The binder covers a patch of an archaeal metallopeptidase domain-containing protein, from unclassified Candidatus Bathyarchaeota. Helices and loops form this surface, where hydrophobic side chains lie among charged ones, many of them basic. The 65-residue minibinder meets it mainly with its second and third helices.

Target: MRKGGIGKLPAEMREDLCRELERARSFKDIFSVVKKAVKLVLGLSRVGLMLYIGDLPLKIFAYHIVGTNSIVLNRRILRAMSRSLFSDLEFNSTVFLILLHEYLHSLGYINEHKVNDLVYKISRKCFGKDHLVTEKALLGPEYGLNLQGFKDSSSMGGFVLVRDFEKTDGSYIC

Starting binder: DRRKEYIKEIEIFIKQVKENKNISEEQRKDALEILEELKEAFENGEDATNAFRFYKKVIKKLLGQ

A model of the two together, with the target as the first chain:
């Protein structure tokens, strides 16, 4: 009898993460689940990230602004989901995967293949193989982010800062 | 050529969106904007495969498919 080869987090812990993701109603809530998932699977964390929302070309889901700790999420993707029949869980799962991908880059994982593999691994360990997040992560290319840095000096002017994206001791309020 | 296949698929969606009687004019305008931008990206030789896979789901939901 051979071992299954892929471990999962304890069932109670996975149930908590699933509930938190389904009940999320803000980007802060979703990102909190991202940070918990990475901490539990990789033992890594960081702070100091800022999230902006703005209009980007449709092929770009999100990107990291070169030289900053800023993530830009494409508002056009968010609008497309909100104007279609996406369920709350499908919306939250999609945003979770986009943010997880960018968070892993912020932790120093540059290679896209490696990041996509980690996204699937974390999703499966945290949510199980049958969860919507894990199914979306298994498809890989659908959630692969186009990492293109903006060099346009005006790129920040149309972006909206998501307040309270990271829970800190008030460092981003100041 | 996979790019040409994607362009053909997008053209079919454009026709379906234009002919659909069950969506609002705002939904039609938004869907056509998405489809035309993706088509242009493929025509320009850009890799829009991931975006098309995602937005295809959006368009199918809109069309009731």
């Amino acid at each position: 009898m051979r071992k299954g080869g892929i471990g999962k987090l304890p069932a109670e812990m996975r149930e908590d993460l699933c509930r938190e993701l389904e009940r999320a109603r803000s980007f802060k809530d979703i990102f909190s689940v991202v940070k918990k998932a990475v901490k539990l699977v990789l033992g890594l964390s960081r702070v100091g990230l800022m999230l902006y929302i703005g209009d980007l070309p449709l092929k770009i889901f999100a990107y990291h602004i070169v030289g900053t700790n800023s993530i830009v999420l494409n508002r056009r993707i968010l609008r497309a989901m909100s104007r279609s029949l996406f369920s709350d869980l499908e919306f939250n799962s999609t945003v979770f995967l986009i943010l997880l991908h960018e968070y892993l880059h912020s932790l120093g994982y540059i290679n896209e293949h490696k990041v996509n593999d980690l996204v699937y691994k974390i999703s499966r360990k945290c949510f199980g193989k049958d969860h919507l997040v894990t199914e979306k992560a298994l498809l890989g290319p659908e959630y692969g982010l186009n990492l293109q840095g903006f060099k346009d000096s005006s790129s920040m002017g149309g972006f909206v800062l998501v307040r309270d994206f990271e829970k800190t001791d008030g460092s981003y309020i100041c | 050529d996979r790019r040409k296949e994607y362009i053909k698929e997008i053209e079919i969606f454009i026709k379906q969106v234009k002919e659909n009687k069950n969506i609002s004019e705002e939904q039609r305008k938004d869907a056509l904007e998405i489809l035309e931008e993706l088509k242009e990206a493929f025509e320009n030789g850009e890799d829009a495969t991931n975006a098309f896979r995602f937005y295809k789901k959006v368009i199918k939901k809109l069309l009731g498919q």

All structures here, and the effect of every swap, come from computational prediction and have not been measured. Swaps are always in the binder, and each trial is compared with the working design, the best so far.

## Trial 1: A51H+V58Y

Binder Ala51 rests against the target's Lys59, and Val58 against its Ala80 and Phe86. With both enlarged, predicted affinity is much lower. No reliable binding mode emerges. Either ring may be too bulky, but the trial cannot separate them.

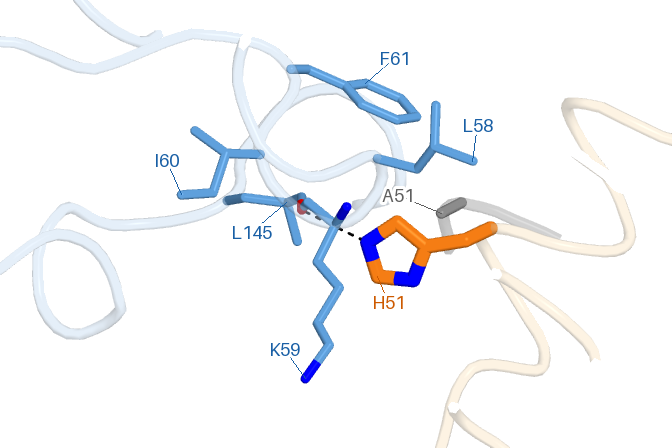
A51H near target Leu58, Lys59 and Phe61, with the old side chain gray, the new one orange and target residues blue. Dashes in these pictures mark polar contacts in a single prediction; the text follows the consensus of the predictions, so the two can differ.

## Trial 2: V58Q

Val58, between the target's Ala80 and Phe86, now changes alone. The variant is far less likely to bind, by the model, which cannot place it with confidence. A polar amide probably suits this greasy site poorly.

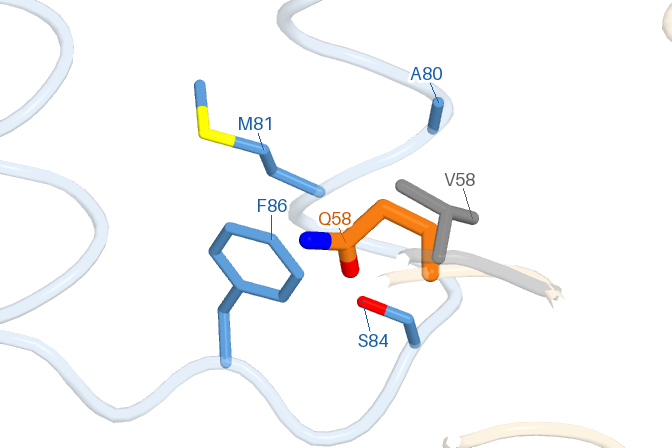
V58Q overlaid on the earlier pose, near target Ala80, Met81 and Phe86.

## Trial 3: E26Q

Binder Glu26 forms a salt bridge with the target's Arg83. Removing its charge is predicted to be harmless. Gln26 only grazes the arginine, so the bridge seems dispensable. With nothing gained, the starting binder remains the working design.

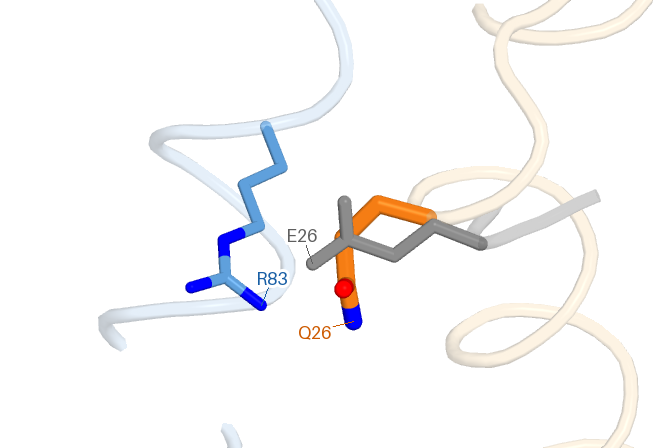
E26Q beside target Arg83.

## Trial 4: A41D

Ala41, in the binder's second helix, has no lasting contact with the target. Aspartate here gives higher predicted affinity and enters the working design. It just reaches the target's Lys59, while binder Glu33 loses its salt bridge to target Arg76. The contacts explain little, but attraction to the nearby lysine is plausible.

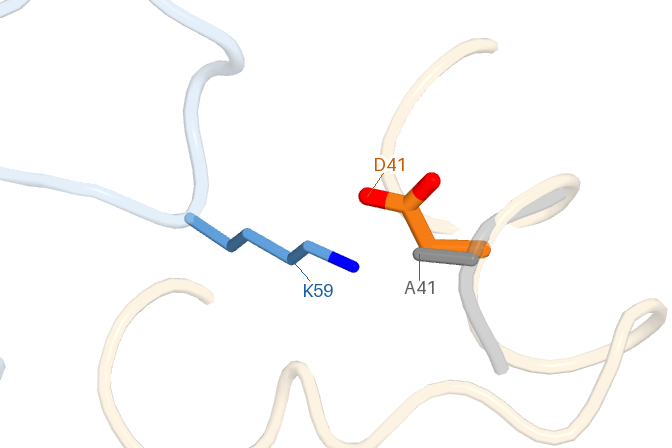
A41D beside target Lys59.

## Trial 5: E26H+A51V

Binder Glu26 pairs with target Arg83, and Ala51 touches target Lys59. The double swap makes a much poorer predicted binder, with no dependable pose. Since Glu26 gave up its charge harmlessly before, crowding by Val51 is a suspect, though the histidine may contribute.

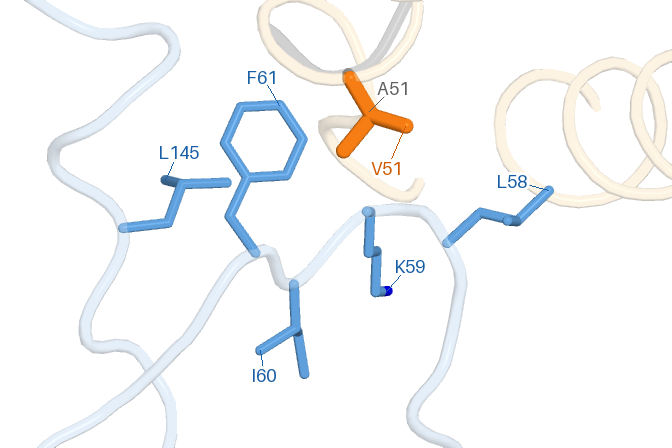
A51V overlaid on the earlier pose, near target Leu58, Lys59 and Phe61.

## Trial 6: D1E+D41A

Asp1, at the binder's tip, makes no steady target contact, while Asp41 brushes the target's Lys59. Predicted affinity is lower after these swaps. Neither new residue engages the target. D41A undoes the gain of trial 4, so the lost charge is the likely cause.

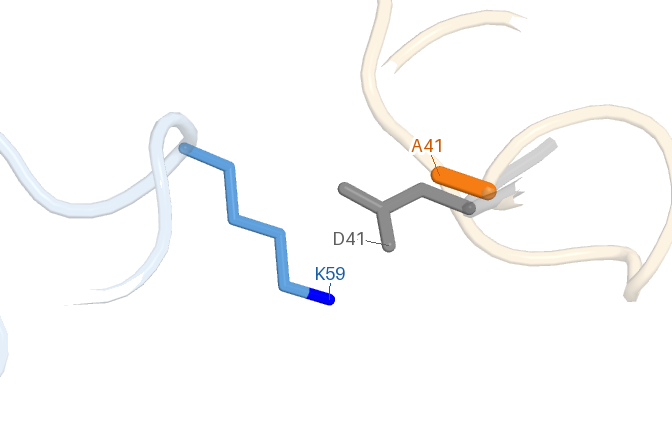
D41A beside target Lys59.

## Trial 7: K29E+K57Y+L62M

Binder Lys29 has no regular partner. Lys57 bridges to the target's Glu142 but sits near its like-charged Lys136, and Leu62 skims its Arg83 and Ser84. Together the swaps are predicted to be helpful, and all three join the working design.

Tyr57 lies against target Phe86, Glu90 and Tyr143 and hydrogen-bonds to Glu90. Met62 settles onto Arg83 and Ser84, while Glu29 stays out of contact. Elsewhere, binder Glu33 regains target Arg76, and Val58 reaches target Met81. Fuller packing and less repulsion could explain the gain, but no single swap can be credited.

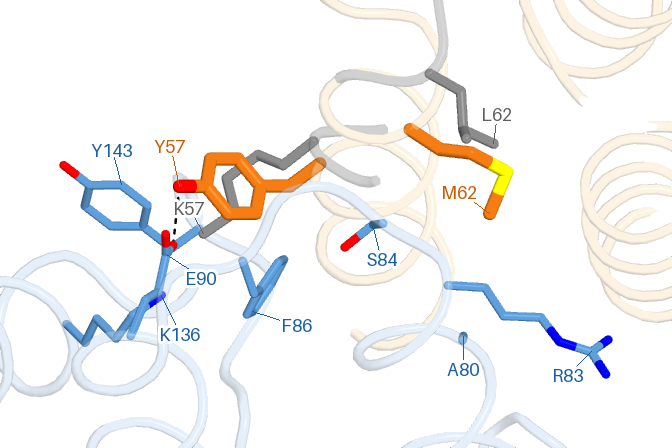
K57Y and L62M among target Arg83, Ser84, Phe86, Glu90, Lys136 and Tyr143.

## Trial 8: Y57K+V58S

Binder Tyr57 contacts the target's Phe86, Glu90 and Tyr143, and Val58 its Ala80, Met81 and Phe86. Replacing both is predicted to be very harmful, and the model finds no convincing complex. Earlier designs docked with Lys57, which casts suspicion on the small, polar serine.

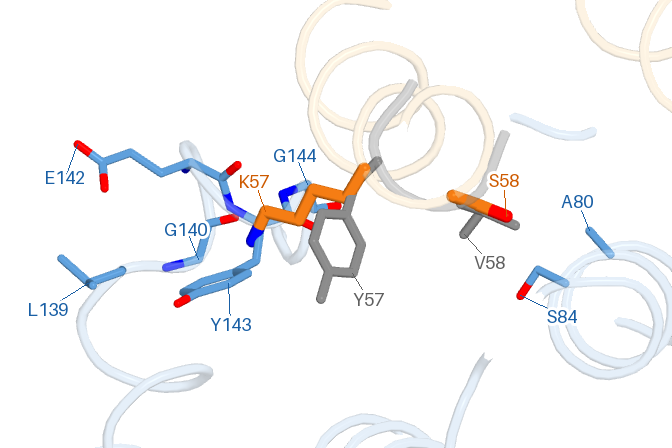
Y57K+V58S overlaid on the earlier pose, near target Ala80, Ser84, Glu142 and Tyr143.

## Trial 9: R53N+K61P

Binder Arg53 leans on target Pro141. Lys61 lies across the target's Phe86 and forms a salt bridge with its Glu90. Predicted affinity falls sharply with this pair, leaving the pose uncertain. Proline removes the charge and probably distorts the third helix, although shortening Arg53 may also matter.

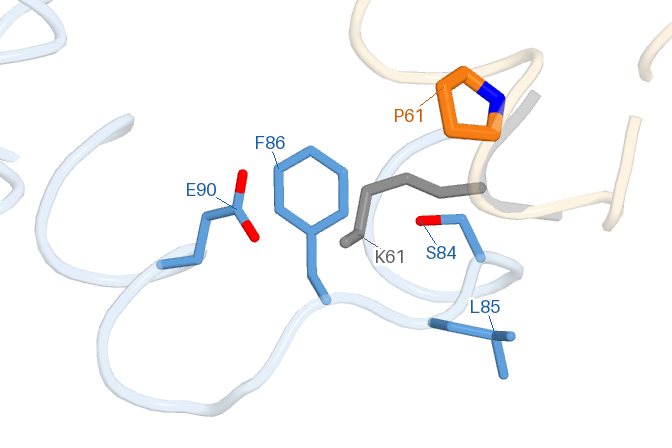
K61P overlaid on the earlier pose, near target Leu85, Phe86 and Glu90.

## Trial 10: D30V+F52Y

Binder Asp30 touches the target's Arg83 and pairs with its charge, whereas Phe52 has no stable target contact. The result is a better predicted binder, which becomes the working design.

Val30 now packs against target Ala80, and Tyr52 remains out of contact. Binder Asn50 gains contacts with target Pro141 and Glu142, including a hydrogen bond to the Glu142 backbone. Hydrophobic packing may be worth more than the exposed salt bridge, but neither swap is tested alone.

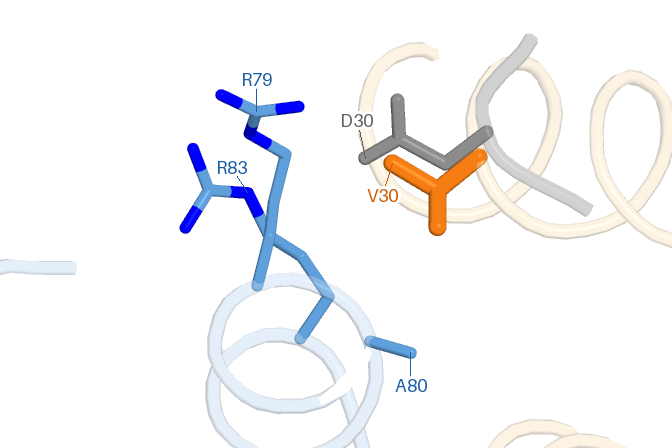
D30V near target Arg79, Ala80 and Arg83.

## Trial 11: E37G+A51E+M62E

Binder Glu37 packs against target Leu58, hydrogen-bonds to its backbone and pairs with target Arg76. Ala51 meets the target's Lys59, and Met62 its Arg83 and Ser84. By the model, this variant is much less likely to bind, and no trustworthy pose results. Glycine strips away a well-connected side chain, and the glutamates put charge into packed sites. Any of these could be responsible.

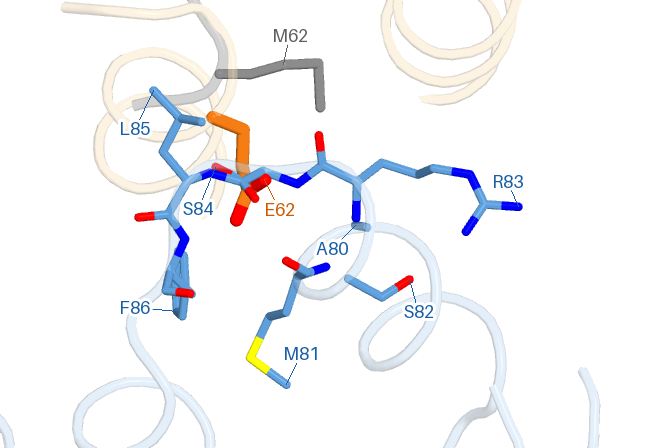
M62E overlaid on the earlier pose, near target Ala80, Arg83 and Ser84.

## Trial 12: A51V

Ala51, against the target's Lys59, is the only binder residue changed. Predicted affinity is lower. Val51 touches target Lys59 and Phe61, but the binder shifts: Asn50 loses target Glu142, and Arg53 loses its hydrogen bond to the backbone of target Leu139. The branched side chain seems to push the helix out of place, so an added contact can cost others.

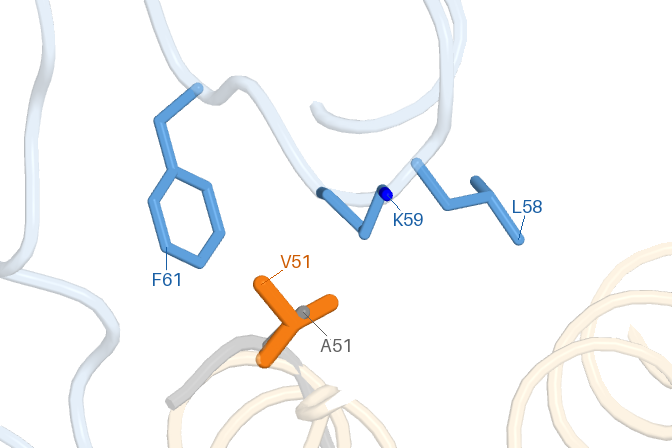
A51V near target Leu58, Lys59 and Phe61.

## Trial 13: A48V

Ala48 sits in a binder loop with no persistent target contact. Valine leaves predicted affinity about the same and is not kept. It reaches the target's Lys59, but extra packing on this flexible side chain apparently adds little.

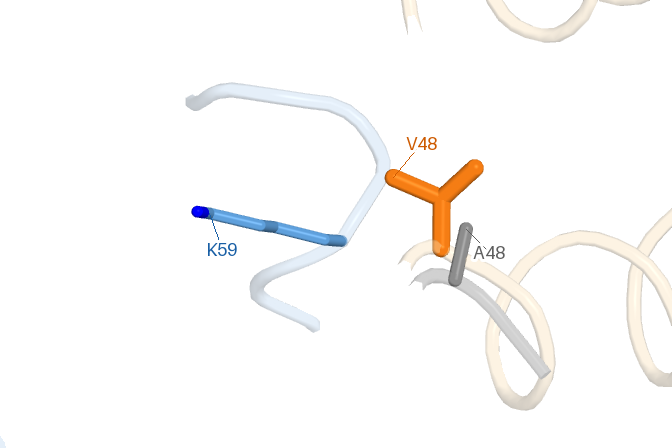
A48V beside target Lys59.

## Trial 14: V58T

Binder Val58 nestles against the target's Ala80 and Phe86, with a backbone hydrogen bond to its Ser84. Threonine makes a far poorer predicted binder, which the model cannot dock reliably. The two side chains are nearly the same shape, so the likely cost is burying a hydroxyl in place of a methyl.

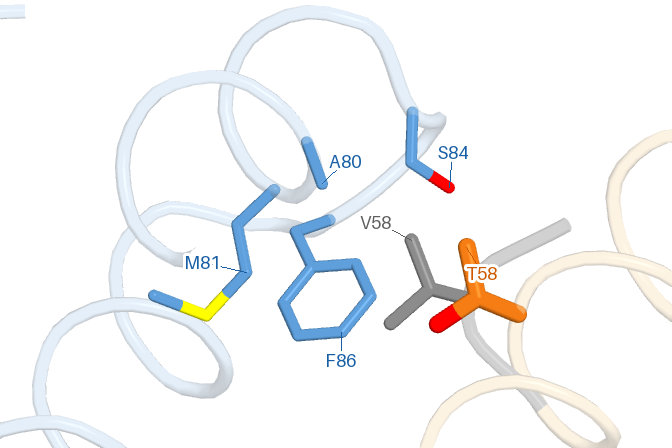
V58T overlaid on the earlier pose, near target Ala80, Ser84 and Phe86.

## Trial 15: Y57N+K61M

Binder Tyr57 and Lys61 both cover the target's Phe86 and engage its Glu90, by a hydrogen bond and a salt bridge respectively. Changing them is predicted to be harmful. The binder adopts a different pose, with Asn57 on target Ser26 and Met61 on target Asp164. Losing both links to Glu90, along with the aromatic ring, probably weakens the original site.

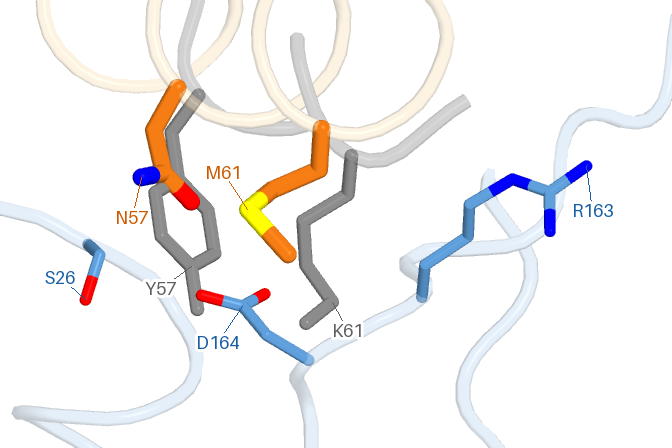
Y57N+K61M with the two binders superimposed, near target Ser26, Arg163 and Asp164.

## Trial 16: D41K

Binder Asp41 lies just within reach of the target's Lys59. Reversing its charge gives much lower predicted affinity and no credible pose. Repulsion between the lysines would fit the whole series here: the model prefers acidic to neutral, and neutral to basic.

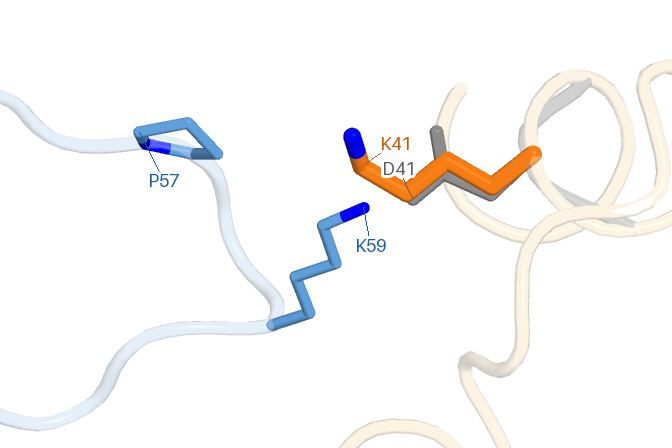
D41K overlaid on the earlier pose, near target Pro57 and Lys59.

## Trial 17: L38W+E46D+M62W

Binder Leu38 grazes target Leu58, Glu46 pairs with target Lys59, and Met62 rests on the target's Arg83 and Ser84. The combination is less likely to bind, by the model.

Trp38 packs against target Leu58 and Lys59, Asp46 keeps the salt bridge, and Trp62 contacts target Ala80 and Leu85. However, binder Val30 leaves Ala80, and Glu37 and Asn50 lose their hydrogen bonds to the target backbone. The large rings may displace their neighbours, though no swap is isolated.

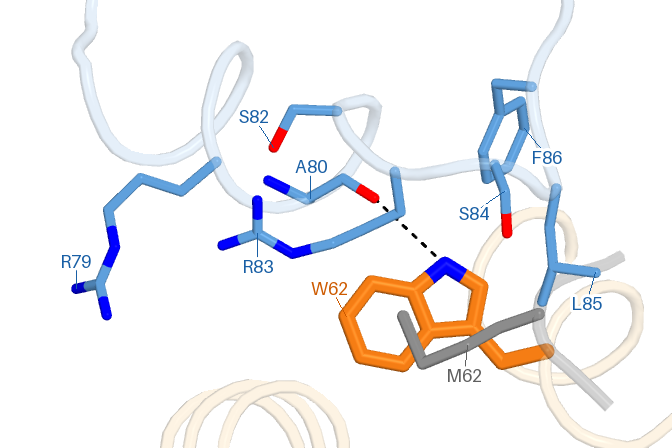
M62W near target Ala80, Arg83, Ser84 and Leu85.

## Trial 18: E46Y+R53S

Binder Glu46 forms a salt bridge with target Lys59, and Arg53 hydrogen-bonds to the backbone of target Leu139. These swaps lower predicted affinity. Neither new residue holds a target contact, and although binder Leu38 now packs against target Leu58, that apparently does not offset the lost polar links.

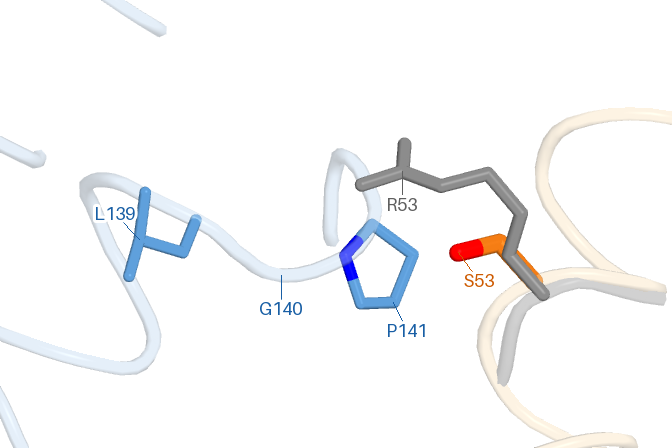
R53S near target Leu139, Gly140 and Pro141.

## What the target wants

The best design is the one from trial 10. It carries K29E+D30V+A41D+F52Y+K57Y+L62M and is a far better predicted binder than the start, with a confidently modelled interface.

Final binder: DRRKEYIKEIEIFIKQVKENKNISEEQREVALEILEELKEDFENGEDATNAYRFYKYVIKKMLGQ

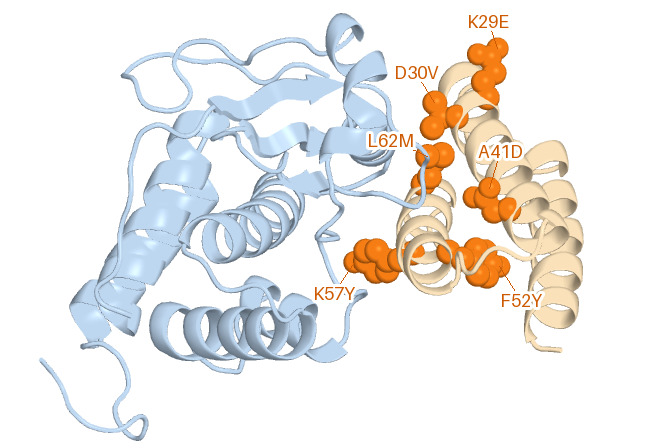
The final complex, with the target pale blue, the binder pale orange and side chains that differ from the start as orange spheres.

The predictions favor a hydrophobic centre on the binder's third helix. Phe54, never swapped, contacts the target's Phe61, Ile77, Met81 and Tyr143, while Tyr55 covers its Leu58, Phe61 and Ala80. Position 58 suits a compact nonpolar valine, and position 51 a small alanine. On the flanks, binder Val30, Ile34 and Met62 add packing.

Around this centre, the predictions favor complementary polar groups. Acidic binder residues at 33 and 37 meet target Arg76, and those at 41 and 46 face target Lys59. Binder Tyr57 and Lys61 combine packing on target Phe86 with bonds to Glu90, while Asn50 and Arg53 hydrogen-bond to the backbone of the target loop from Leu139 to Glu142. Salt bridges to target Arg83 appear dispensable.

The predictions argue most clearly against polarity at binder position 58, extra bulk at 51 and positive charge at 41. On the weaker evidence of combined swaps, they also discourage proline at 61, tryptophans at 38 and 62, and removing the polar links around the rim.